How does a binder grip a surface where greasy side chains sit right beside charged ones? That is the problem posed by this target, a PqqD family protein from Actinomycetota. Its site combines strands carrying valines and leucines, several acidic residues, and a helix bearing both kinds of charge. Covering the hydrocarbon is generally favorable, but any polar group stripped of water along the way needs a new partner.

The target sequence is: MRASSAYEIKHVRGGVAPALLADPSRVDQVEVLELESGEVVLLWDLGAADARRVVRALREELLTLEAEQFIARCRALDAQLAGGAGGLR

The starting binder, a nanobody, is: AVQLQASGGGFVQPGGSLRLSCAASGFTVSSYSMGWFRQAPGKEREFVSAIRVIGGNTYYADSVKGRFTISRDNSKNTVYLQMNSLRAEDTATYYCAATEAGGGFLRDAPYWGQGTQVTVSS

Co-folded model of the target and the binder:
């Protein structure tokens, strides 16, 4: 199954984040939704520049990958965003 | 330590209502995205509902839309699931979960409550 037939990406710009470590003036929400079930599988709070970069990349991959490959890609990205010196979320 | 305590389950007739509660300690519910999952015996765990930290956006599995409402009360550090028009297929153990700060995969969230049983039967 093509990823674009299984998932949808939502990008909500420019919210005020209540998190103690986040910059509230720069937080966007990025979400991945499973179309068949209505499940929100992935929820990110990211700085606006990072959100834009991530959403652009994932929208390209949504059009080119199979559903399982797309989710594996999202999981790899989630691990990168959570870890390392540049932990973005 | 972070703890989530799910409660409010019980026995109810079809068409009835229940309200589940997920009380949090060790963190503030307004700082994390939270959700509800359910699992019936012999079945895989199923997404029910979620609520976002910012803006309070809510999400529902298609099987529960229009019948269930998720909400958050920051003053009680608690998330609720109001379940109306209950059906036999809603019978399950209900679990609440919370993501890390900044989000992640809700199904793989690091924080889970113990389940509360909901049984819908005539």
């Amino acid at each position: 199954m093509r990823a674009s037939s299984a998932y949808e990406i939502k990008h909500v710009r420019g919210g005020v984040a209540p998190a103690l470590l986040a910059d509230p003036s720069r937080v966007d929400q990025v979400e991945v939704l499973e179309l068949e079930s209505g499940e929100v599988v992935l929820l990110w709070d990211l700085g606006a520049a990072d959100a834009r970069r991530v959403v652009r990349a994932l929208r390209e991959e949504l059009l080119t990958l199979e559903a399982e490959q797309f989710i594996a890609r999202c999981r790899a990205l989630d691990a990168q965003l959570a870890g390392g010196a540049g932990g973005l979320r | 330590a972070v703890q989530l305590q799910a409660s409010g389950g019980g026995f109810v007739q079809p068409g009835g209502s229940l309200r589940l509660s997920c009380a949090a300690s060790g963190f503030t519910v307004s700082s994390y995205s939270m959700g509800w999952f359910r699992q019936a015996p012999g079945k895989e765990r199923e997404f029910v509902s979620a609520i976002r930290v910012i803006g309070g956006n809510t999400y529902y599995a298609d099987s529960v839309k229009g019948r269930f409402t998720i909400s958050r009360d920051n003053s009680k550090n608690t998330v609720y699931l109001q379940m109306n028009s209950l059906r036999a297929e809603d019978t399950a153990t209900y679990y609440c979960a919370a993501t890390e700060a900044g989000g992640g995969f809700l199904r793989d969230a690091p924080y889970w409550g113990q389940g509360t049983q909901v049984t819908v039967s005539s």

Residues are numbered sequentially along each chain, not by an antibody scheme. All structures and binding effects here are computed rather than measured, and may be mistaken.

In the starting model, the binder's CDR3 loop pairs backbone to backbone with a target strand and reaches across to the helix, while CDR2 meets the patch around target Q29 and E31. Each mutant is made from the running best and compared with it, beginning with this design.

Is binding to the target weaker or stronger after F105->W? It is predicted to be far weaker. Binder F105, in CDR3, nestles between target V41 and L42 on the strand and C74, R75 and D78 on the helix. With tryptophan, the model finds no reliable bound arrangement. The double ring may be too large for that space, though there are no new contacts to confirm it.

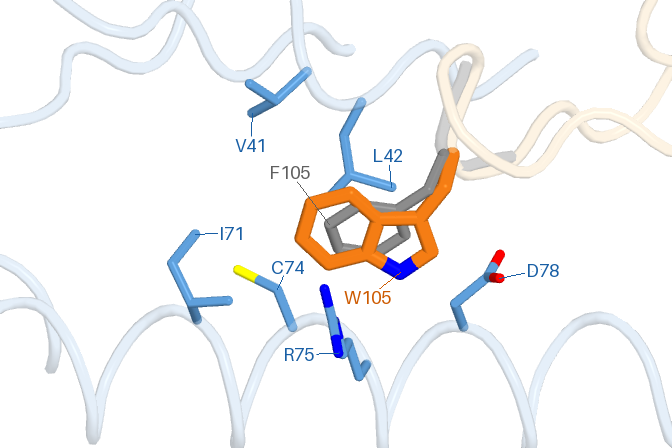
F105->W is shown beside target V41, L42, C74, R75 and D78, with the old side chain gray, the new one orange and the target's residues blue. The close-ups each come from a single predicted structure, whose polar contacts are dashed; the description keeps to bonds found in a majority of the models.

Could you say whether F105->L improves affinity? It does not; predicted affinity drops sharply, and again the binder cannot be placed with confidence. Leucine is hydrophobic too, but smaller and branched. Since both a larger and a smaller residue fare badly, the space between strand and helix probably selects for shape as well as greasiness.

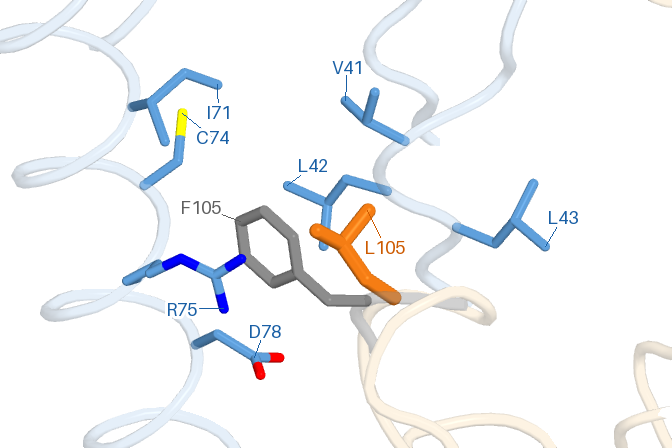
F105->L is laid onto the earlier design's pose, near target V41, L42, C74, R75 and D78.

Would R52->E be likely to compromise the binder's hold? Yes, the prediction is that it does so severely. Binder R52, in CDR2, forms salt bridges with target E31 and D45, hydrogen-bonds to the backbone of W44, and rests against Q29, E31 and L43. The mutant has no dependable pose. Glutamate would bring negative charge to an already acidic patch, presumably turning attraction into repulsion.

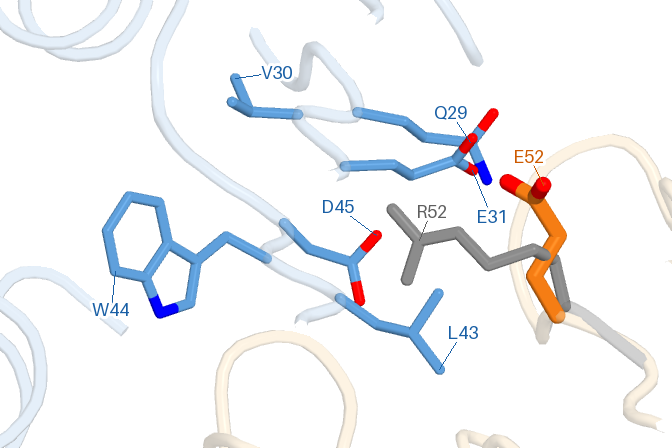
R52->E is laid onto the earlier design's pose, among target Q29, E31, L43, W44 and D45.

Does the G104->Y mutant hold on more tightly? Seemingly not; its modelled grip loosens greatly. Binder G104, in CDR3, shares a backbone hydrogen bond with target L43. Tyrosine keeps it, leans on L43 and bonds through its backbone to target D78, while binder N57 gains a hydrogen bond to target Q29. However, binder G102 loses its backbone pairing with target D45, and binder I54 and F105 part from target V27 and D78 respectively. Making room for the ring appears to disturb the wider interface.

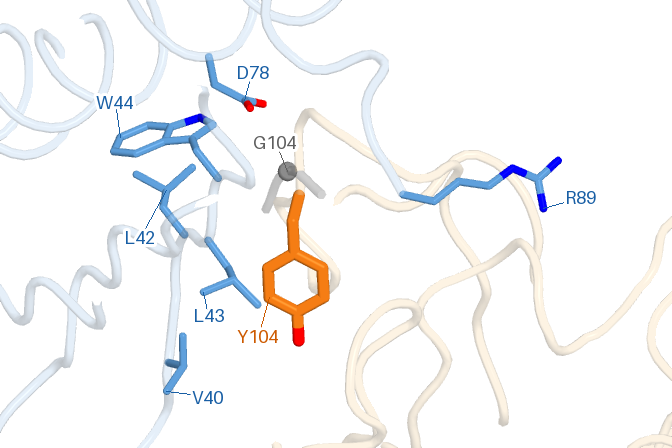
G104->Y is shown with target L42, L43, W44, D78 and R89.

Following G104->W, how does the binder compare with the running best? It is predicted to bind far worse. Where glycine pairs with the backbone of target L43, tryptophan yields no trustworthy complex. Glycine fits tight spaces and allows backbone angles that strain other residues, and either property could matter here.

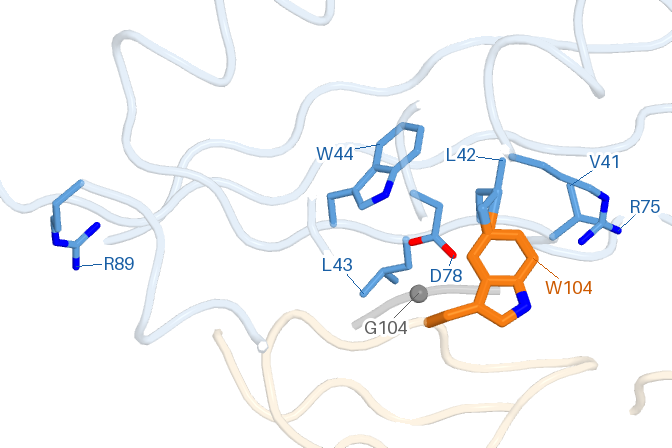
G104->W is shown with target V41, L42, L43, W44 and D78.

Is affinity lower or higher after G103->P? Computed affinity is much lower. The backbone of binder G103, in CDR3, hydrogen-bonds to target R89, whereas proline lies against target A82 and R89. Binder G102 and G104 gain backbone hydrogen bonds to target D45 and D78 respectively, but binder L106 loses its backbone pairing with target V41. Proline's rigid ring may reshape the loop and peel that end off the strand.

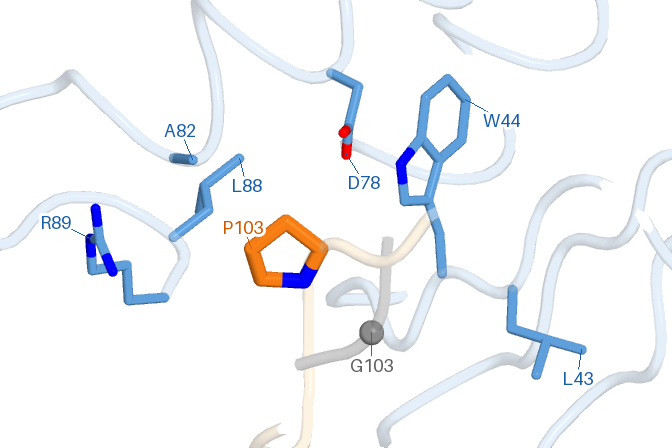
G103->P is shown with target W44, D78, A82 and R89.

Can you tell whether I54->Y improves affinity? It does; predicted affinity rises, and this mutant becomes the running best. Binder I54, in CDR2, touches target V27 and Q29, and its backbone hydrogen-bonds to Q29. Tyrosine preserves that bond and the V27 contact, and trades packing against Q29 for packing against target D45. Its longer, flat side chain with a polar tip plausibly suits a surface that is part hydrophobic and part charged.

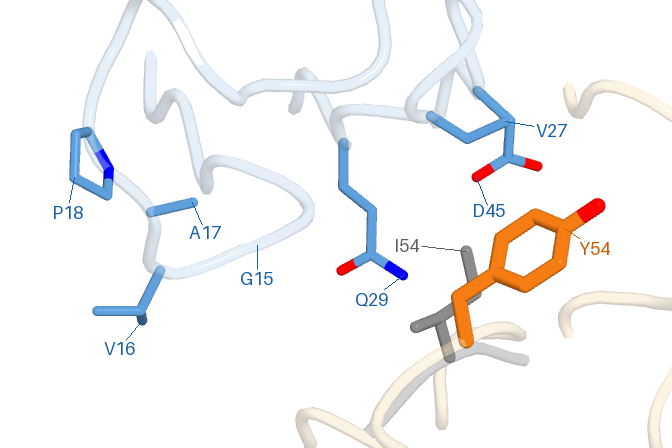
I54->Y is shown with target P18, V27, Q29 and D45.

Is D108->E likely to compromise the hold on the target? Yes, the hold is expected to weaken. Binder D108, in CDR3, forms a salt bridge with target R75, and so does glutamate, so the contacts do not explain the loss. One possibility is that the longer, more flexible side chain costs more to hold in place for the same reward.

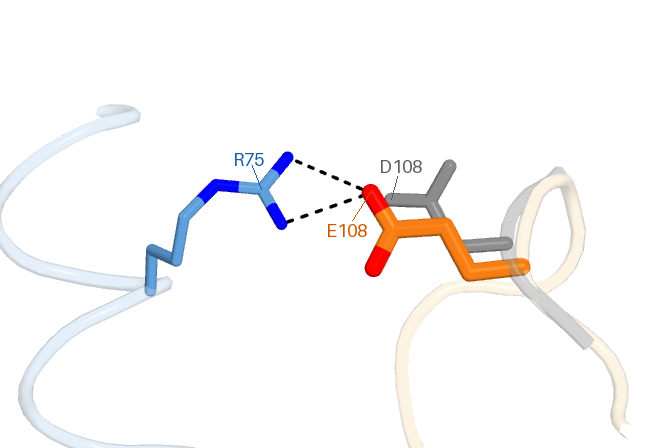
D108->E is shown with target R75.

With Y54 now in the binder, does the G104->Y mutant grip more tightly? Apparently not; the predicted grip is far looser. Glycine's backbone bond to target L43 gives way to a complex too uncertain to read. The change in CDR2 evidently does not make this spot in CDR3 any more tolerant of a ring.

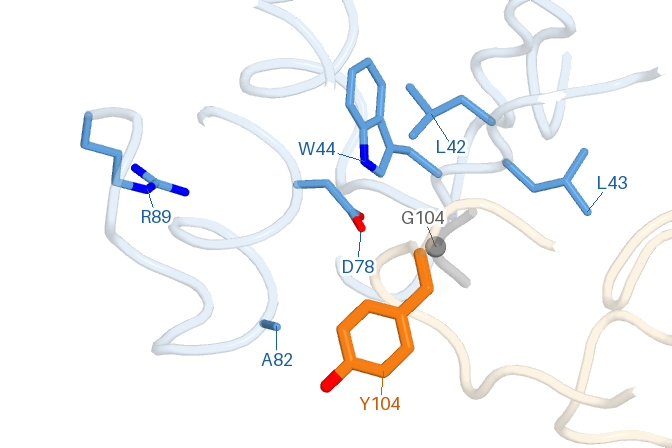
G104->Y is shown with target L42, L43, W44, D78 and A82.

After T99->Y, how does binding compare with that of the running best? It is computed to be far worse. Binder T99, in CDR3, only grazes target L43, and tyrosine finds no lasting target contact at all. Binder L106 picks up target V40, but framework F47 loses it, binder R52 loses its bond to the backbone of target W44, and binder Y59 leaves target L33. The ring probably crowds the binder's own residues out of position.

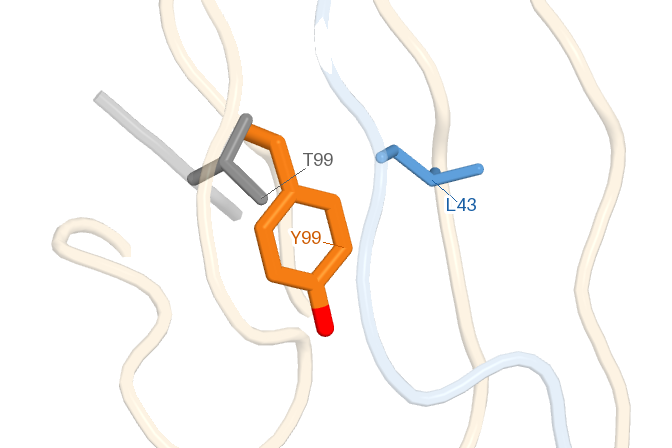
T99->Y is shown with target L43.

Is binding weaker or stronger after G102->H? The model makes it weaker. Binder G102, in CDR3, pairs with the backbone of target D45. Histidine retains that pairing, adds a hydrogen bond to target D78 and touches target L81 and A82. Meanwhile, binder G103 loses its backbone bond to target R89. The added contacts seem not to repay the disturbance next door.

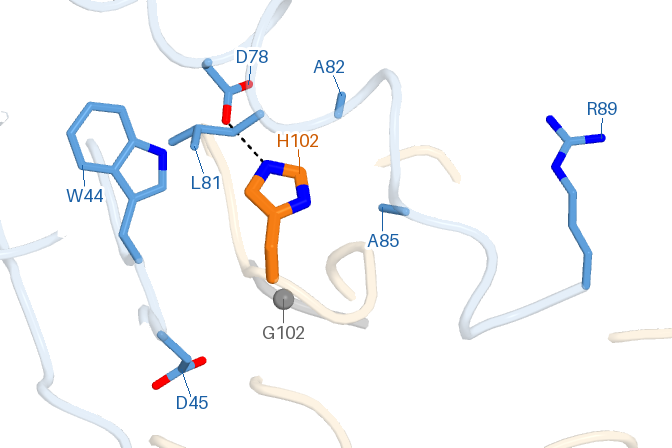
G102->H is shown with target D45, D78, L81, A82 and R89.

Would you say that A50->I improves affinity? Yes, computed affinity improves, and I50 joins Y54 in the running best. Binder A50, in CDR2, scarcely reaches target V40, while isoleucine settles against it. Binder S33, in CDR1, and T99 also come to rest on target L43, although binder L106 loses contact with it. The likely gain comes from filling a small gap with hydrocarbon opposite a hydrophobic side chain.

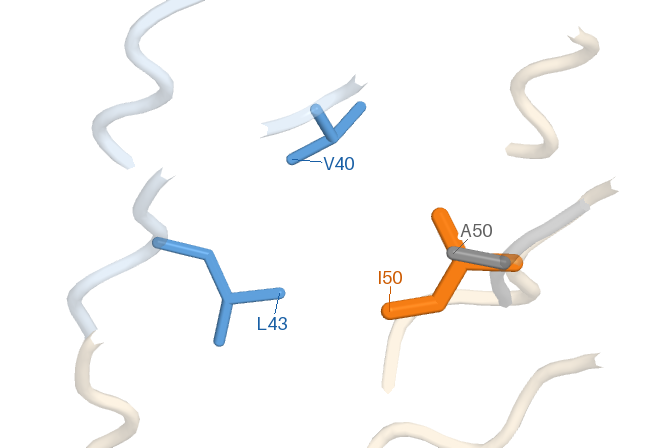
A50->I is shown with target V40 and L43.

Would G104->S be likely to undermine the binder's hold? Yes, the predicted loss is large. Serine keeps the backbone bond to target L43, and the backbones of binder V53 and G102 gain bonds to target Q29 and D45 respectively. Yet binder S33 and T99 come off target L43, and binder E100 loses a salt bridge with target R89. Even a small side chain is costly, which suggests that this position needs glycine's flexibility or its minimal size.

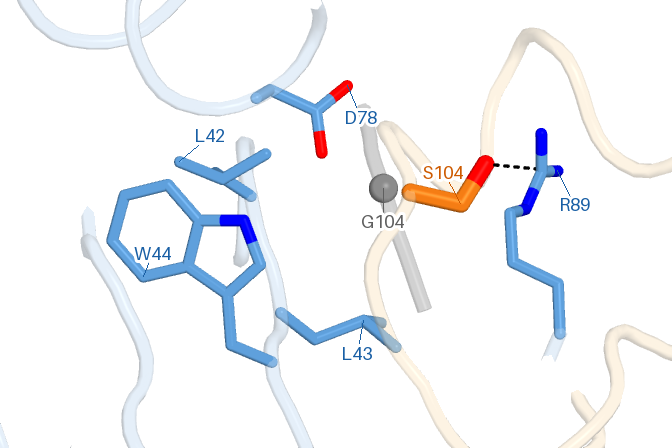
G104->S is shown with target L42, L43, W44, D78 and R89.

Does the R52->G mutant cling to the target more tightly? Seemingly not; its computed grip slackens drastically. Arginine's salt bridges, hydrogen bond and packing vanish, leaving a faint touch on target Q29. Binder V53, N57 and L106 find target D45, V12 and V40 respectively, but binder F47 loses V40, and binder Y54 loses target V27 and its bond to Q29. Removal and charge reversal both fare badly, so arginine's own interactions probably anchor CDR2.

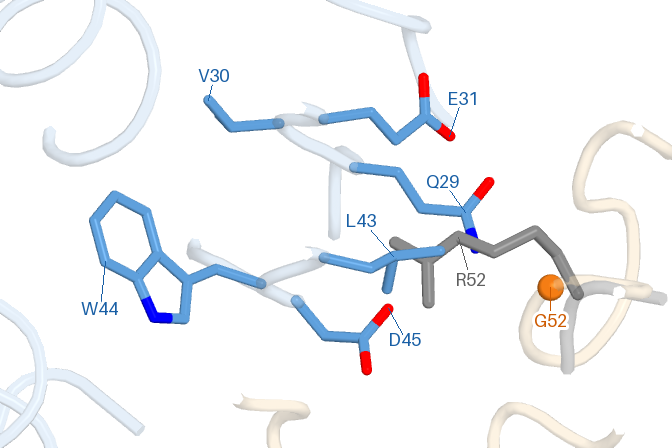
R52->G is shown with target Q29, E31, L43, W44 and D45.

Following G102->H, this time with I50 present, how does the binder compare with the running best? It is again predicted to bind worse. Histidine keeps the backbone pairing with target D45 and touches target A82, and binder F105 gains contact with target I71. But target R89 loses both its salt bridge to binder E100 and its bond to the backbone of binder G103. That last bond disappears in both histidine mutants, making it a plausible part of the cost.

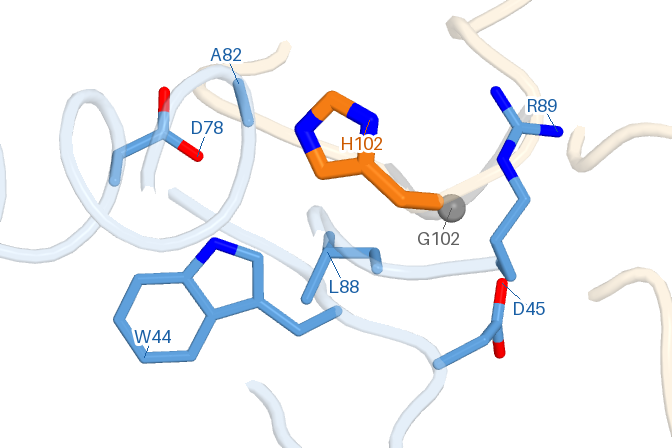
G102->H is shown with target W44, D45, D78, A82 and R89.

Is affinity lower or higher after F105->Y? It is expected to be far lower. Phenylalanine's snug seat between the target's strand and helix is replaced by no convincing pose. Tyrosine adds only a hydroxyl, which might lack room or a hydrogen-bond partner there. Taken with tryptophan and leucine, this points to a pocket closely matched to phenylalanine.

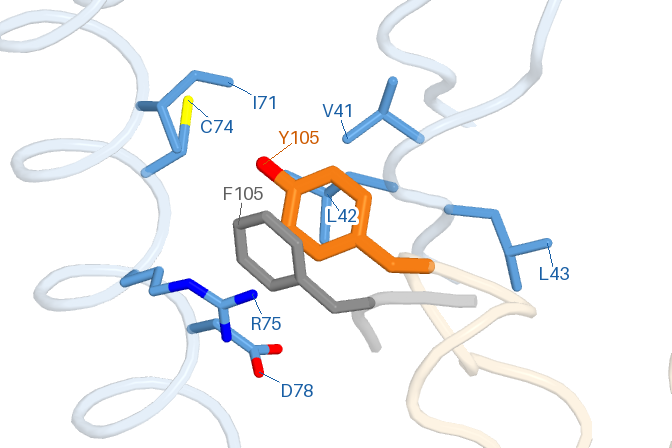
F105->Y is laid onto the earlier design's pose, near target V41, L42, C74, R75 and D78.

The best design overall carries A50->I + I54->Y. It is predicted to bind better than the starting nanobody, and its interface is modelled with confidence.

Its sequence is: AVQLQASGGGFVQPGGSLRLSCAASGFTVSSYSMGWFRQAPGKEREFVSIIRVYGGNTYYADSVKGRFTISRDNSKNTVYLQMNSLRAEDTATYYCAATEAGGGFLRDAPYWGQGTQVTVSS

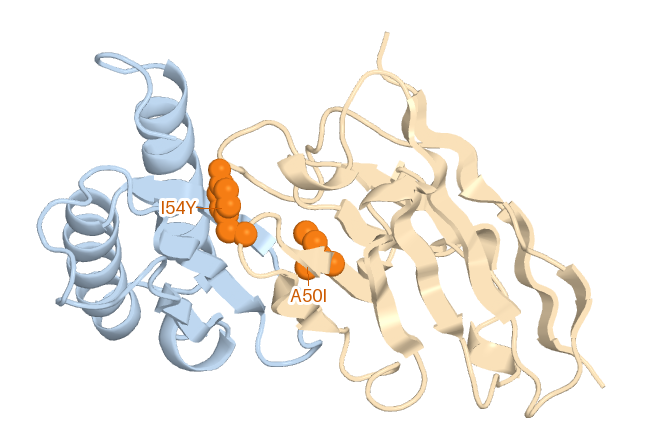
The whole final complex is shown with the target pale blue, the binder pale orange and the side chains changed by A50->I + I54->Y as orange spheres.

What, then, does this target want from a binder? The predictions favor phenylalanine at binder position 105, between strand and helix, and arginine at 52, facing target E31 and D45. They favor glycines at 102 to 104, where CDR3 runs along the target strand, and aspartate over glutamate at 108, opposite target R75. In CDR2 they reward a larger aliphatic side chain, isoleucine, at 50 against target V40, and tyrosine at 54 across target V27 and D45. Binder F47, Y59, D62, L106 and R107 also support the modelled interface, though no mutant tests them directly.

The predictions discourage reversing or removing the charge at binder position 52, swapping even a similar residue in at 105, putting a bulky ring at 99, and replacing those glycines. An added contact is most promising when the backbone pairing and the polar bonds around it survive.